# Tuning a minibinder against a Clostridium XRE-family regulator

A lone tryptophan, with its broad aromatic ring, ends the acidic tail of the target, a Clostridium transcriptional regulator containing an XRE-family helix-turn-helix domain.

Target sequence: MSYISDFLKNTRIEKKLTLKELSYICGVGPSTISDIETGTSLNPRMGTLQKLANALEVSVNDFFENENTTIIEKTTPIKKNVDIEKQKQIDTVAAHLEDKNLTPKKVKLLKDYIDALFDDEDW

The binder is an 88-residue minibinder that faces the target with two helices.

Starting design: SDGLRAERQQKRNLLRGRLSRRYLIQLIIRRINKQLAAGKESKKDEREFRAILVELYADLREANRLVAQTEEDIMLLTQAIAEVEANN

Structure prediction before any mutation:
């Protein structure tokens, strides 16, 4: 079971959506959503996660981070500023990668930046 | 079991960082593959992108290993917490 699986299921239930209803809103098949929620699909494609995030009115980055215990997080509005600055840095890198053509030099710089951003394991 | 719960919270914080790093590595890989699929890169740039991909797939493999290890650590702490609290 993964953090993505738990977050997706808890958020969907908090929004009072069935798998079919979420599927209709986001365009992702109900079986695909179910596979993610059960842990059958361990590495969902980014496009799939973006569609789910849009339909659930969350950031795609929320599928990858939670400041509290993932399993018992019942979608309580958790807002903690401990890692807000780090989250902004993550979002900035993601924005560079979204729809911009990059040179190999720029991609290598982004890779080096990511390595530096997560270097000290202080999370 | 306050000590165990504090340790589990530290592992959850670590997991969040490791998941974020993996996500960014995946985004870079997807961006490179999208540009290579478009077929508009020079042969020099294509070679450089493919060299970077080799590094990124190795980074992704390590990121997946670290995520799995951290998830296992959290699972074991959860079991230990349950055992201690069931005995109290």
């Amino acid at each position: 079971m993964s953090y993505i699986s738990d977050f997706l299921k808890n958020t969907r239930i908090e929004k009072k959506l069935t798998l079919k209803e979420l599927s209709y809103i986001c365009g992702v098949g109900p079986s695909t959503i179910s596979d993610i929620e059960t842990g059958t699909s361990l590495n969902p494609r980014m496009g799939t996660l973006q569609k789910l995030a849009n339909a659930l009115e969350v950031s795609v980055n929320d599928f990858f981070e939670n400041e509290n215990t993932t399993i018992i997080e019942k979608t309580t509005p958790i807002k903690k500023n401990v890692d807000i600055e780090k989250q902004k840095q993550i979002d900035t890198v993601a924005a560079h990668l979204e729809d911009k053509n990059l040179t190999p030099k720029k991609v290598k710089l982004l890779k080096d930046y990511i390595d530096a951003l997560f270097d000290d394991e202080d999370w | 079991s306050d000590g165990l719960r504090a340790e589990r919270q530290q592992k959850r914080n670590l997991l969040r960082g490791r998941l974020s790093r993996r996500y960014l590595i995946q985004l870079i890989i997807r961006r490179i593959n999208k540009q290579l699929a478009a077929g508009k890169e020079s042969k020099k740039d294509e070679r450089e992108f493919r060299a970077i991909l080799v590094e990124l797939y190795a980074d992704l493999r390590e990121a997946n290993r670290l995520v799995a290890q951290t998830e296992e650590d959290i699972m074991l702490l959860t079991q230990a917490i349950a055992e201690v609290e069931a005995n109290n």

Each mutant is built on the current lead, the best design so far. All structures and effects on binding are computed rather than measured, and may be mistaken.

## Mutant 1

Problem: What does G17N/F49V, one swap in each binder helix, do to the starting design?

Solution: Predicted binding is weaker, so the start remains the lead. Binder F49 lies against target T103, P104 and V107, whereas valine reaches only P104. Binder N17 adds a hydrogen bond to target E121, and the pose shifts. Losing the ring is a plausible cause, but neither swap is tested alone.

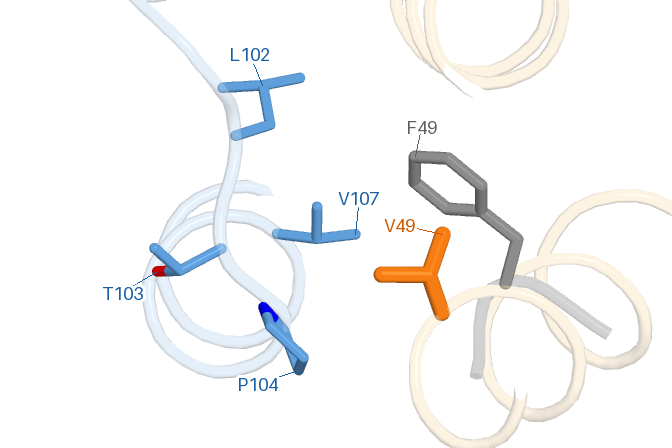
F49V beside target L102, T103, P104 and V107, with the old side chain gray, the new one orange and target residues blue. The close-ups each come from a single predicted structure, whose polar contacts are dashed; only those that persist from model to model count as bonds in the text.

## Mutant 2

Problem: How does L27V, in helix 1, affect binding?

Solution: Predicted affinity is lower, and the swap is dropped. Binder L27 touches target A94 and L97; valine keeps only L97, and the binder moves. The shorter side chain probably fills this nonpolar patch less well, and valine also suits a helix less than leucine does.

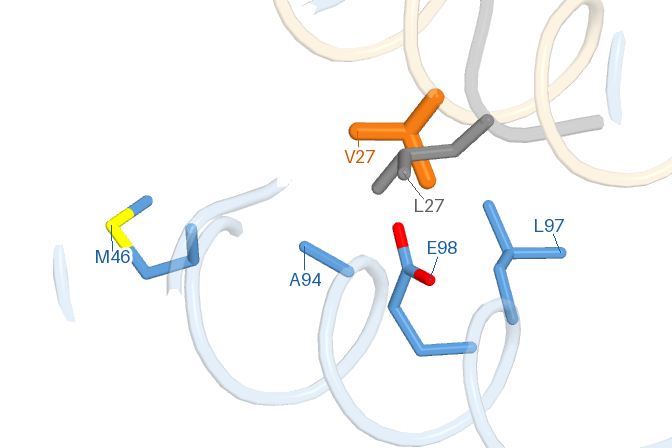
L27V with target A94, L97 and E98.

## Mutant 3

Problem: What follows from E7Y, near the beginning of helix 1?

Solution: The mutant is predicted to bind more tightly and becomes the current lead. The glutamate has no stable partner. In a shifted pose, tyrosine nestles against target I4, M46 and F64 and hydrogen-bonds to the backbone of target P44. A ring appears to suit this hydrophobic cluster better than a charge.

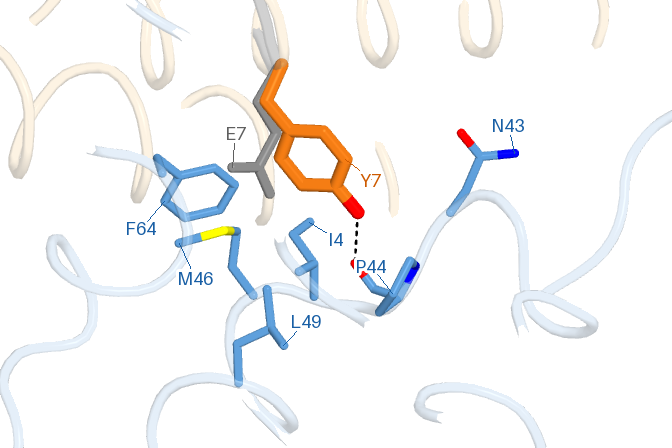
E7Y among target I4, P44, M46 and F64, with the old binder laid onto the new pose.

## Mutant 4

Problem: How does R21Y/F49K, spanning both helices, compare with the current lead?

Solution: Predicted binding is far weaker, and the pair is discarded. In the lead, binder R21 forms a salt bridge with target D115 and leans on target F118, while binder F49 covers target P104 and V107. The mutant cannot be placed reliably, so broken charge pairing and a lysine facing nonpolar surface are only possible explanations.

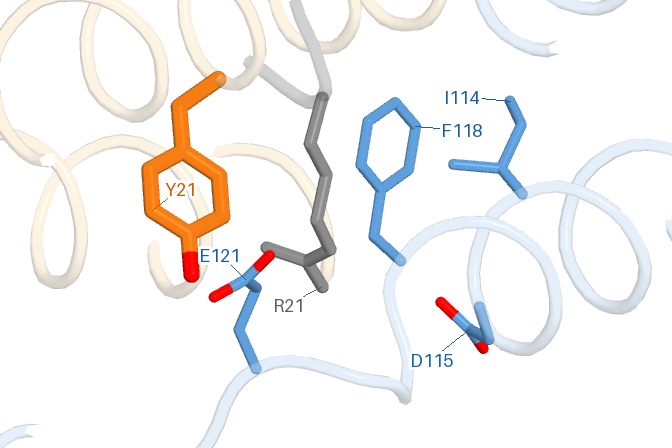
R21Y laid onto the earlier design's pose, near target I114, D115, F118 and E121.

## Mutant 5

Problem: What about R21Y/Q35N, both in helix 1?

Solution: Again predicted affinity is far lower, and the lead stands. No dependable pose emerges. Binder Q35 normally touches target N101 and bonds to the backbone of target L102, which a shorter asparagine might not reach. R21Y is suspect because mutant 4 shares it, though its own effect is never isolated.

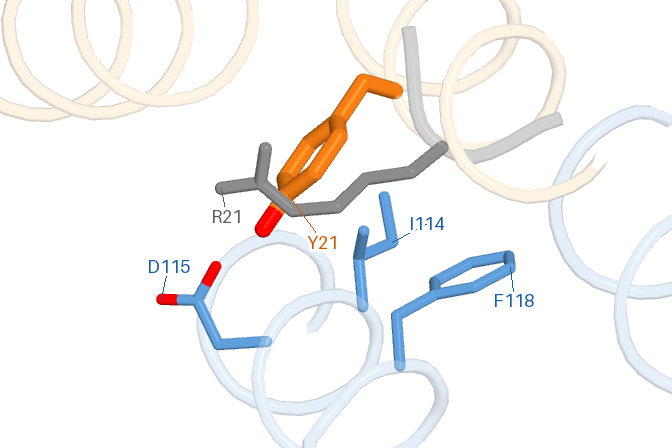
R21Y overlaid on the earlier design's pose, with target I114, D115 and F118.

## Mutant 6

Problem: What is the effect of Y7M/R31W in helix 1?

Solution: This mutant is predicted to bind far more weakly and is set aside. Binder M7 touches target L49 and F64 but lacks tyrosine's contacts with target I4, P44 and M46. Binder W31 keeps arginine's bond to the target L97 backbone, loses the one to target N101 and reaches target V107. The pose shifts, and binder Q35 loses its backbone bond. The missing ring at 7, the bulk at 31, or both could be responsible.

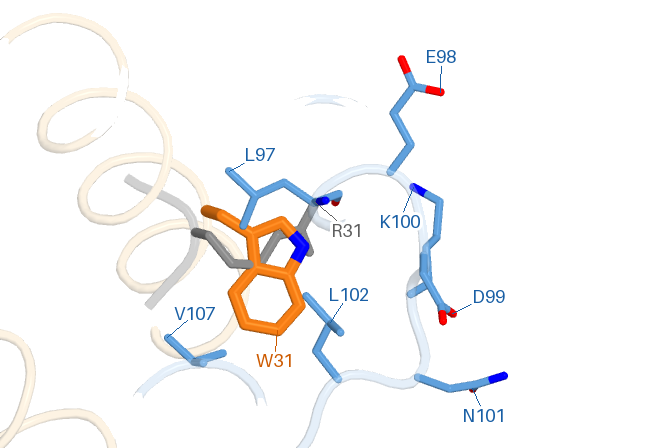
R31W with target L97, N101, L102 and V107.

## Mutant 7

Problem: How does Q10L/L77Y, with a swap in each helix, fare?

Solution: Predicted binding is about the same, so the lead stays. Binder position 10 exchanges hydrogen bonds to target L42 and N43 for packing against target I71, K74, T75 and W123 as the pose moves. Binder Y77 keeps leucine's contact with target M46 and adds target F64. The gains may simply offset the losses.

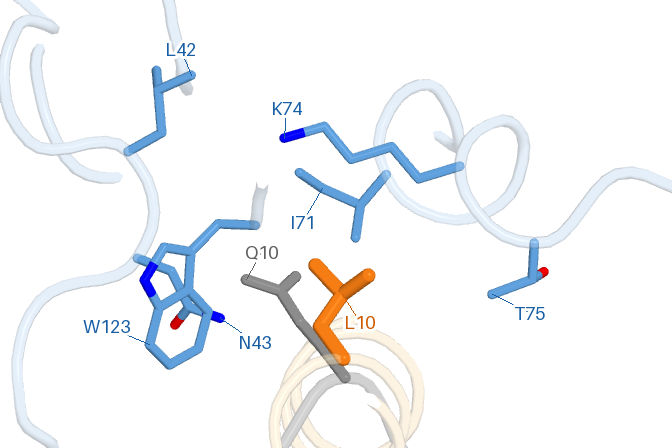
Q10L with target L42, N43, I71, K74, T75 and W123.

## Mutant 8

Problem: What happens when D73E lengthens an acid in helix 2?

Solution: Predicted affinity is lower, and aspartate is retained. Either acid rests against target R45 and M46 and hydrogen-bonds to the M46 backbone, so the contacts do not explain the difference.

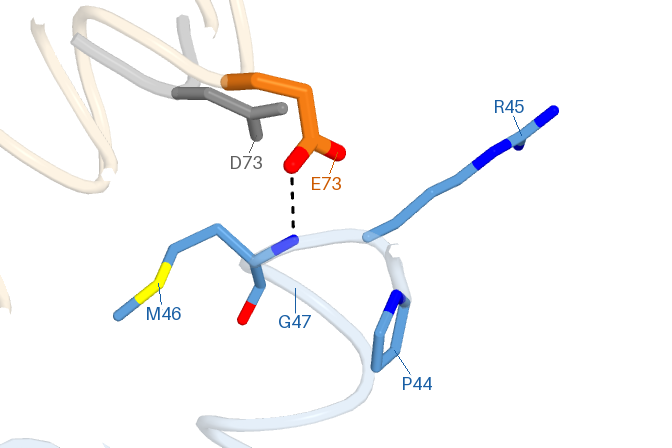
D73E beside target P44, R45, M46 and G47.

## Mutant 9

Problem: Where does Y7F/R31Q, in helix 1, rank?

Solution: Predicted affinity barely moves, and neither swap is kept. Binder F7 loses the bond to the target P44 backbone but still meets target I4, M46 and F64, suggesting that the ring matters more than the hydroxyl. Binder Q31 touches target K100 and L102 without arginine's hydrogen bonds.

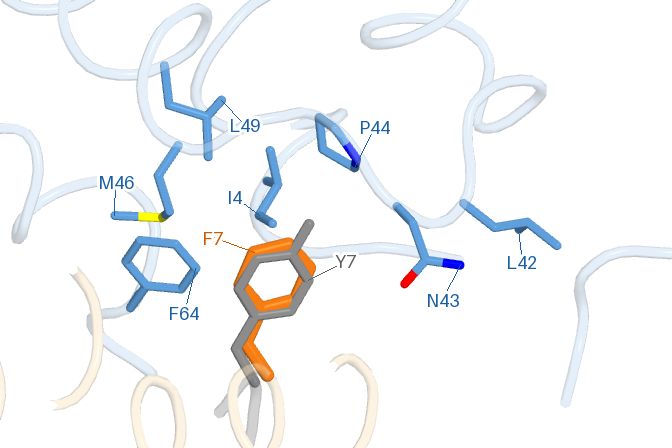
Y7F among target I4, N43, P44, M46 and F64.

## Mutant 10

Problem: What does R31L do on its own?

Solution: Predicted binding is essentially unchanged, and the lead holds. Leucine keeps the packing against target L97 but gives up hydrogen bonds to that residue's backbone and to target N101. Those bonds apparently add little net benefit, perhaps because water competes for them.

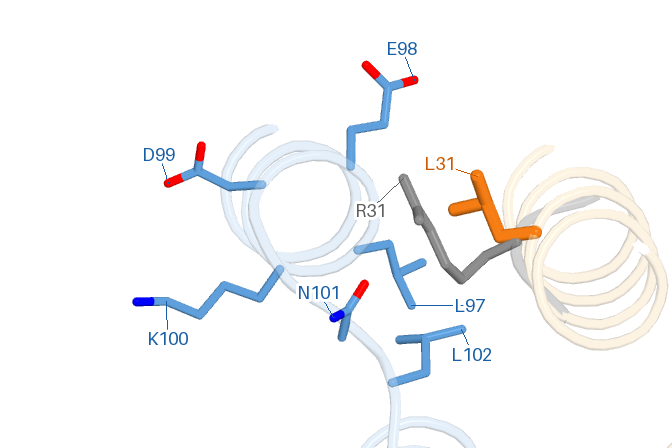
R31L near target L97, N101 and L102.

## Mutant 11

Problem: How does Y7F/E55D, which alters both helices, compare?

Solution: The mutant is predicted to bind about as tightly as the lead and is not adopted. Phenylalanine again occupies the cluster of target I4, M46 and F64. The shorter binder D55 loses glutamate's salt bridge to target K111, which therefore seems dispensable here.

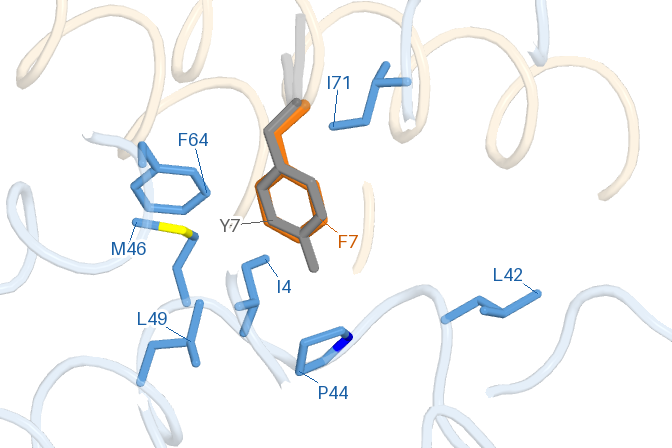
Y7F with target I4, P44, M46 and F64.

## Mutant 12

Problem: What results from D2R/Q69D, which changes a charge in each helix?

Solution: Predicted binding is stronger, making this the current lead. Binder R2 hydrogen-bonds to target T70, where aspartate has no lasting contact. Binder D69 stays against target R45, as glutamine does, and adds a salt bridge. Matching that positive charge plausibly helps, but the credit cannot be divided between the swaps.

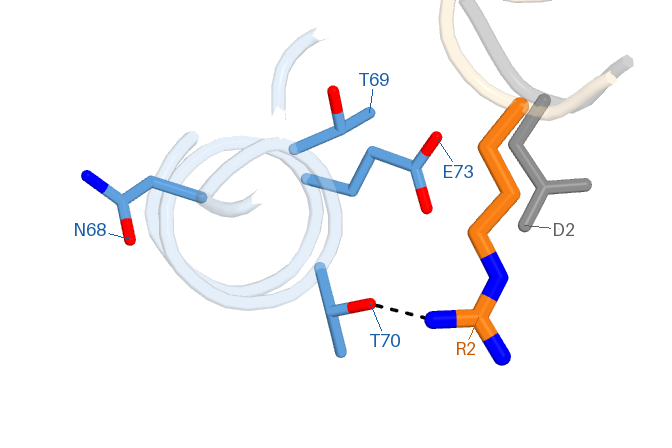
D2R with target N68, T69, T70 and E73.

## Mutant 13

Problem: How does R31Q alone affect this lead?

Solution: Predicted affinity is similar, so arginine stays. Glutamine preserves the bond to the target K100 backbone and the contact with target L102, while losing the bond to the target L97 backbone. As with leucine, a positive charge seems unnecessary here.

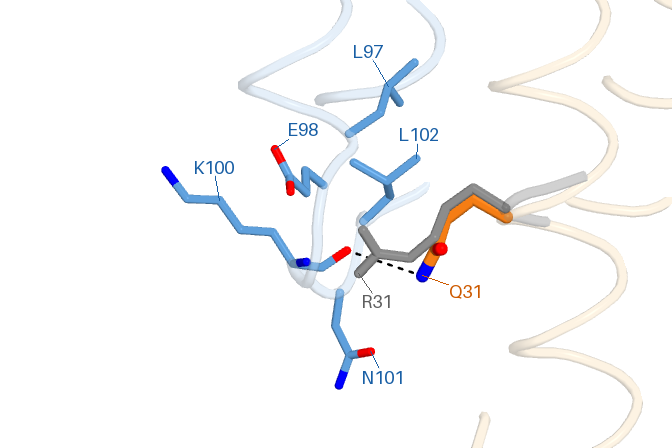
R31Q beside target L97, K100 and L102.

## Mutant 14

Problem: What does R31L/D73V, a nonpolar swap in each helix, produce?

Solution: Predicted binding is far weaker, and the pair is rejected. Binder D73 forms a salt bridge with target R45 and bonds to the target M46 backbone; valine holds no steady contact. The pose shifts, and binder Y7 loses target I4 and P44. Binder L31 touches target L97. Since R31L alone is neutral in an earlier lead, D73V is the likelier cause.

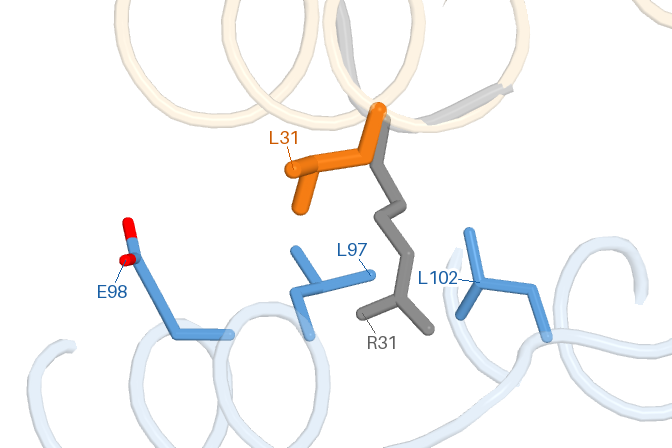
R31L with target L97, E98 and L102, the old binder laid onto the new pose.

## Mutant 15

Problem: What comes of R18K, which exchanges basic residues in helix 1?

Solution: There is little change in predicted affinity, and the lead is kept. Arginine's salt bridge to target D120 gives way to lysine lying against target W123, apparently an even trade along the tail.

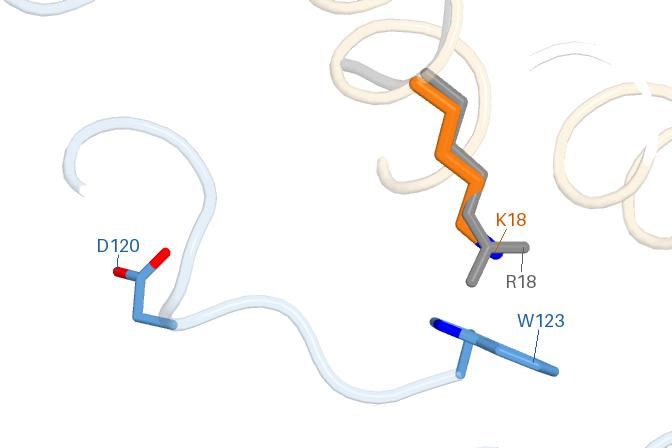
R18K with target D120 and W123.

## Mutant 16

Problem: How does I52A/E62R, both in helix 2, perform?

Solution: Predicted affinity is higher, and the mutant becomes the current lead. Binder I52 contacts target P104, V107 and K108, while alanine only grazes V107. Binder R62 lies against target W123, where glutamate has no regular partner. Binder R21 also gains contact with that tryptophan, and binder R18 pairs with target D122. Arginine probably suits the aromatic, acidic tail, though I52A may contribute too.

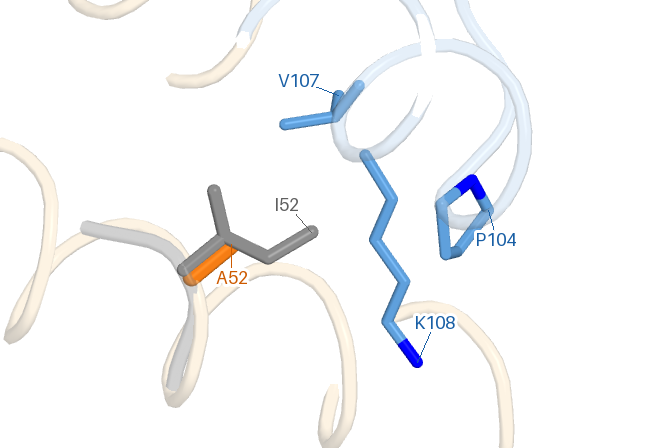
I52A facing target P104, V107 and K108.

## Mutant 17

Problem: What happens when D73W places a large ring in helix 2?

Solution: The mutant is predicted to bind more weakly, so the lead remains. Tryptophan touches target N43 and P44 but forfeits aspartate's links to target R45 and M46. Binder Y7 also loses contacts with target I4, P44 and M46. Alongside the glutamate and valine results, this suggests that both charge and short length matter.

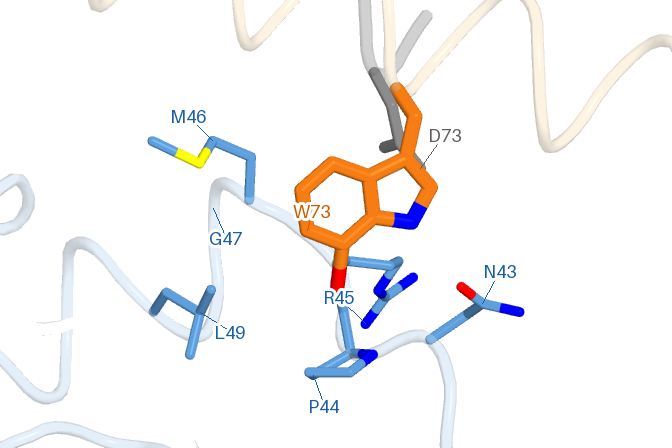
D73W with target N43, P44, R45 and M46.

## What this target wants

The best design is mutant 16, which carries D2R/E7Y/I52A/E62R/Q69D and is predicted to bind far more tightly than the start.

Final design: SRGLRAYRQQKRNLLRGRLSRRYLIQLIIRRINKQLAAGKESKKDEREFRAALVELYADLRRANRLVADTEEDIMLLTQAIAEVEANN

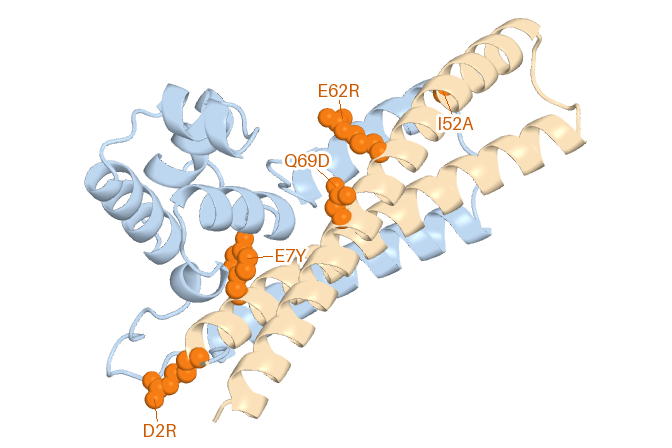
The final complex, with the target pale blue, the binder pale orange and side chains that differ from the start as orange spheres.

The predictions favor an aromatic ring at binder position 7, tyrosine or phenylalanine, against target I4, M46 and F64. Nearby, they favor aspartate at binder 73, and possibly at 69, to meet target R45.

Along helix 1, the modelled interface rests on binder L24, L27 and I28, which cover a nonpolar surface including target A94 and L97; only position 27 is tested, and it prefers leucine to valine. Binder F49 covers target P104 and V107. Binder arginines at 18, 21 and 62 engage the acidic tail ending in target W123, although lysine also serves at 18. Binder position 31 accepts arginine, glutamine or leucine.

The predictions argue against shortening binder L27 or replacing binder D73 with a longer acid or a nonpolar side chain. Less certainly, because these swaps come only in pairs, they also disfavor giving up binder R21, F49 or the ring at position 7.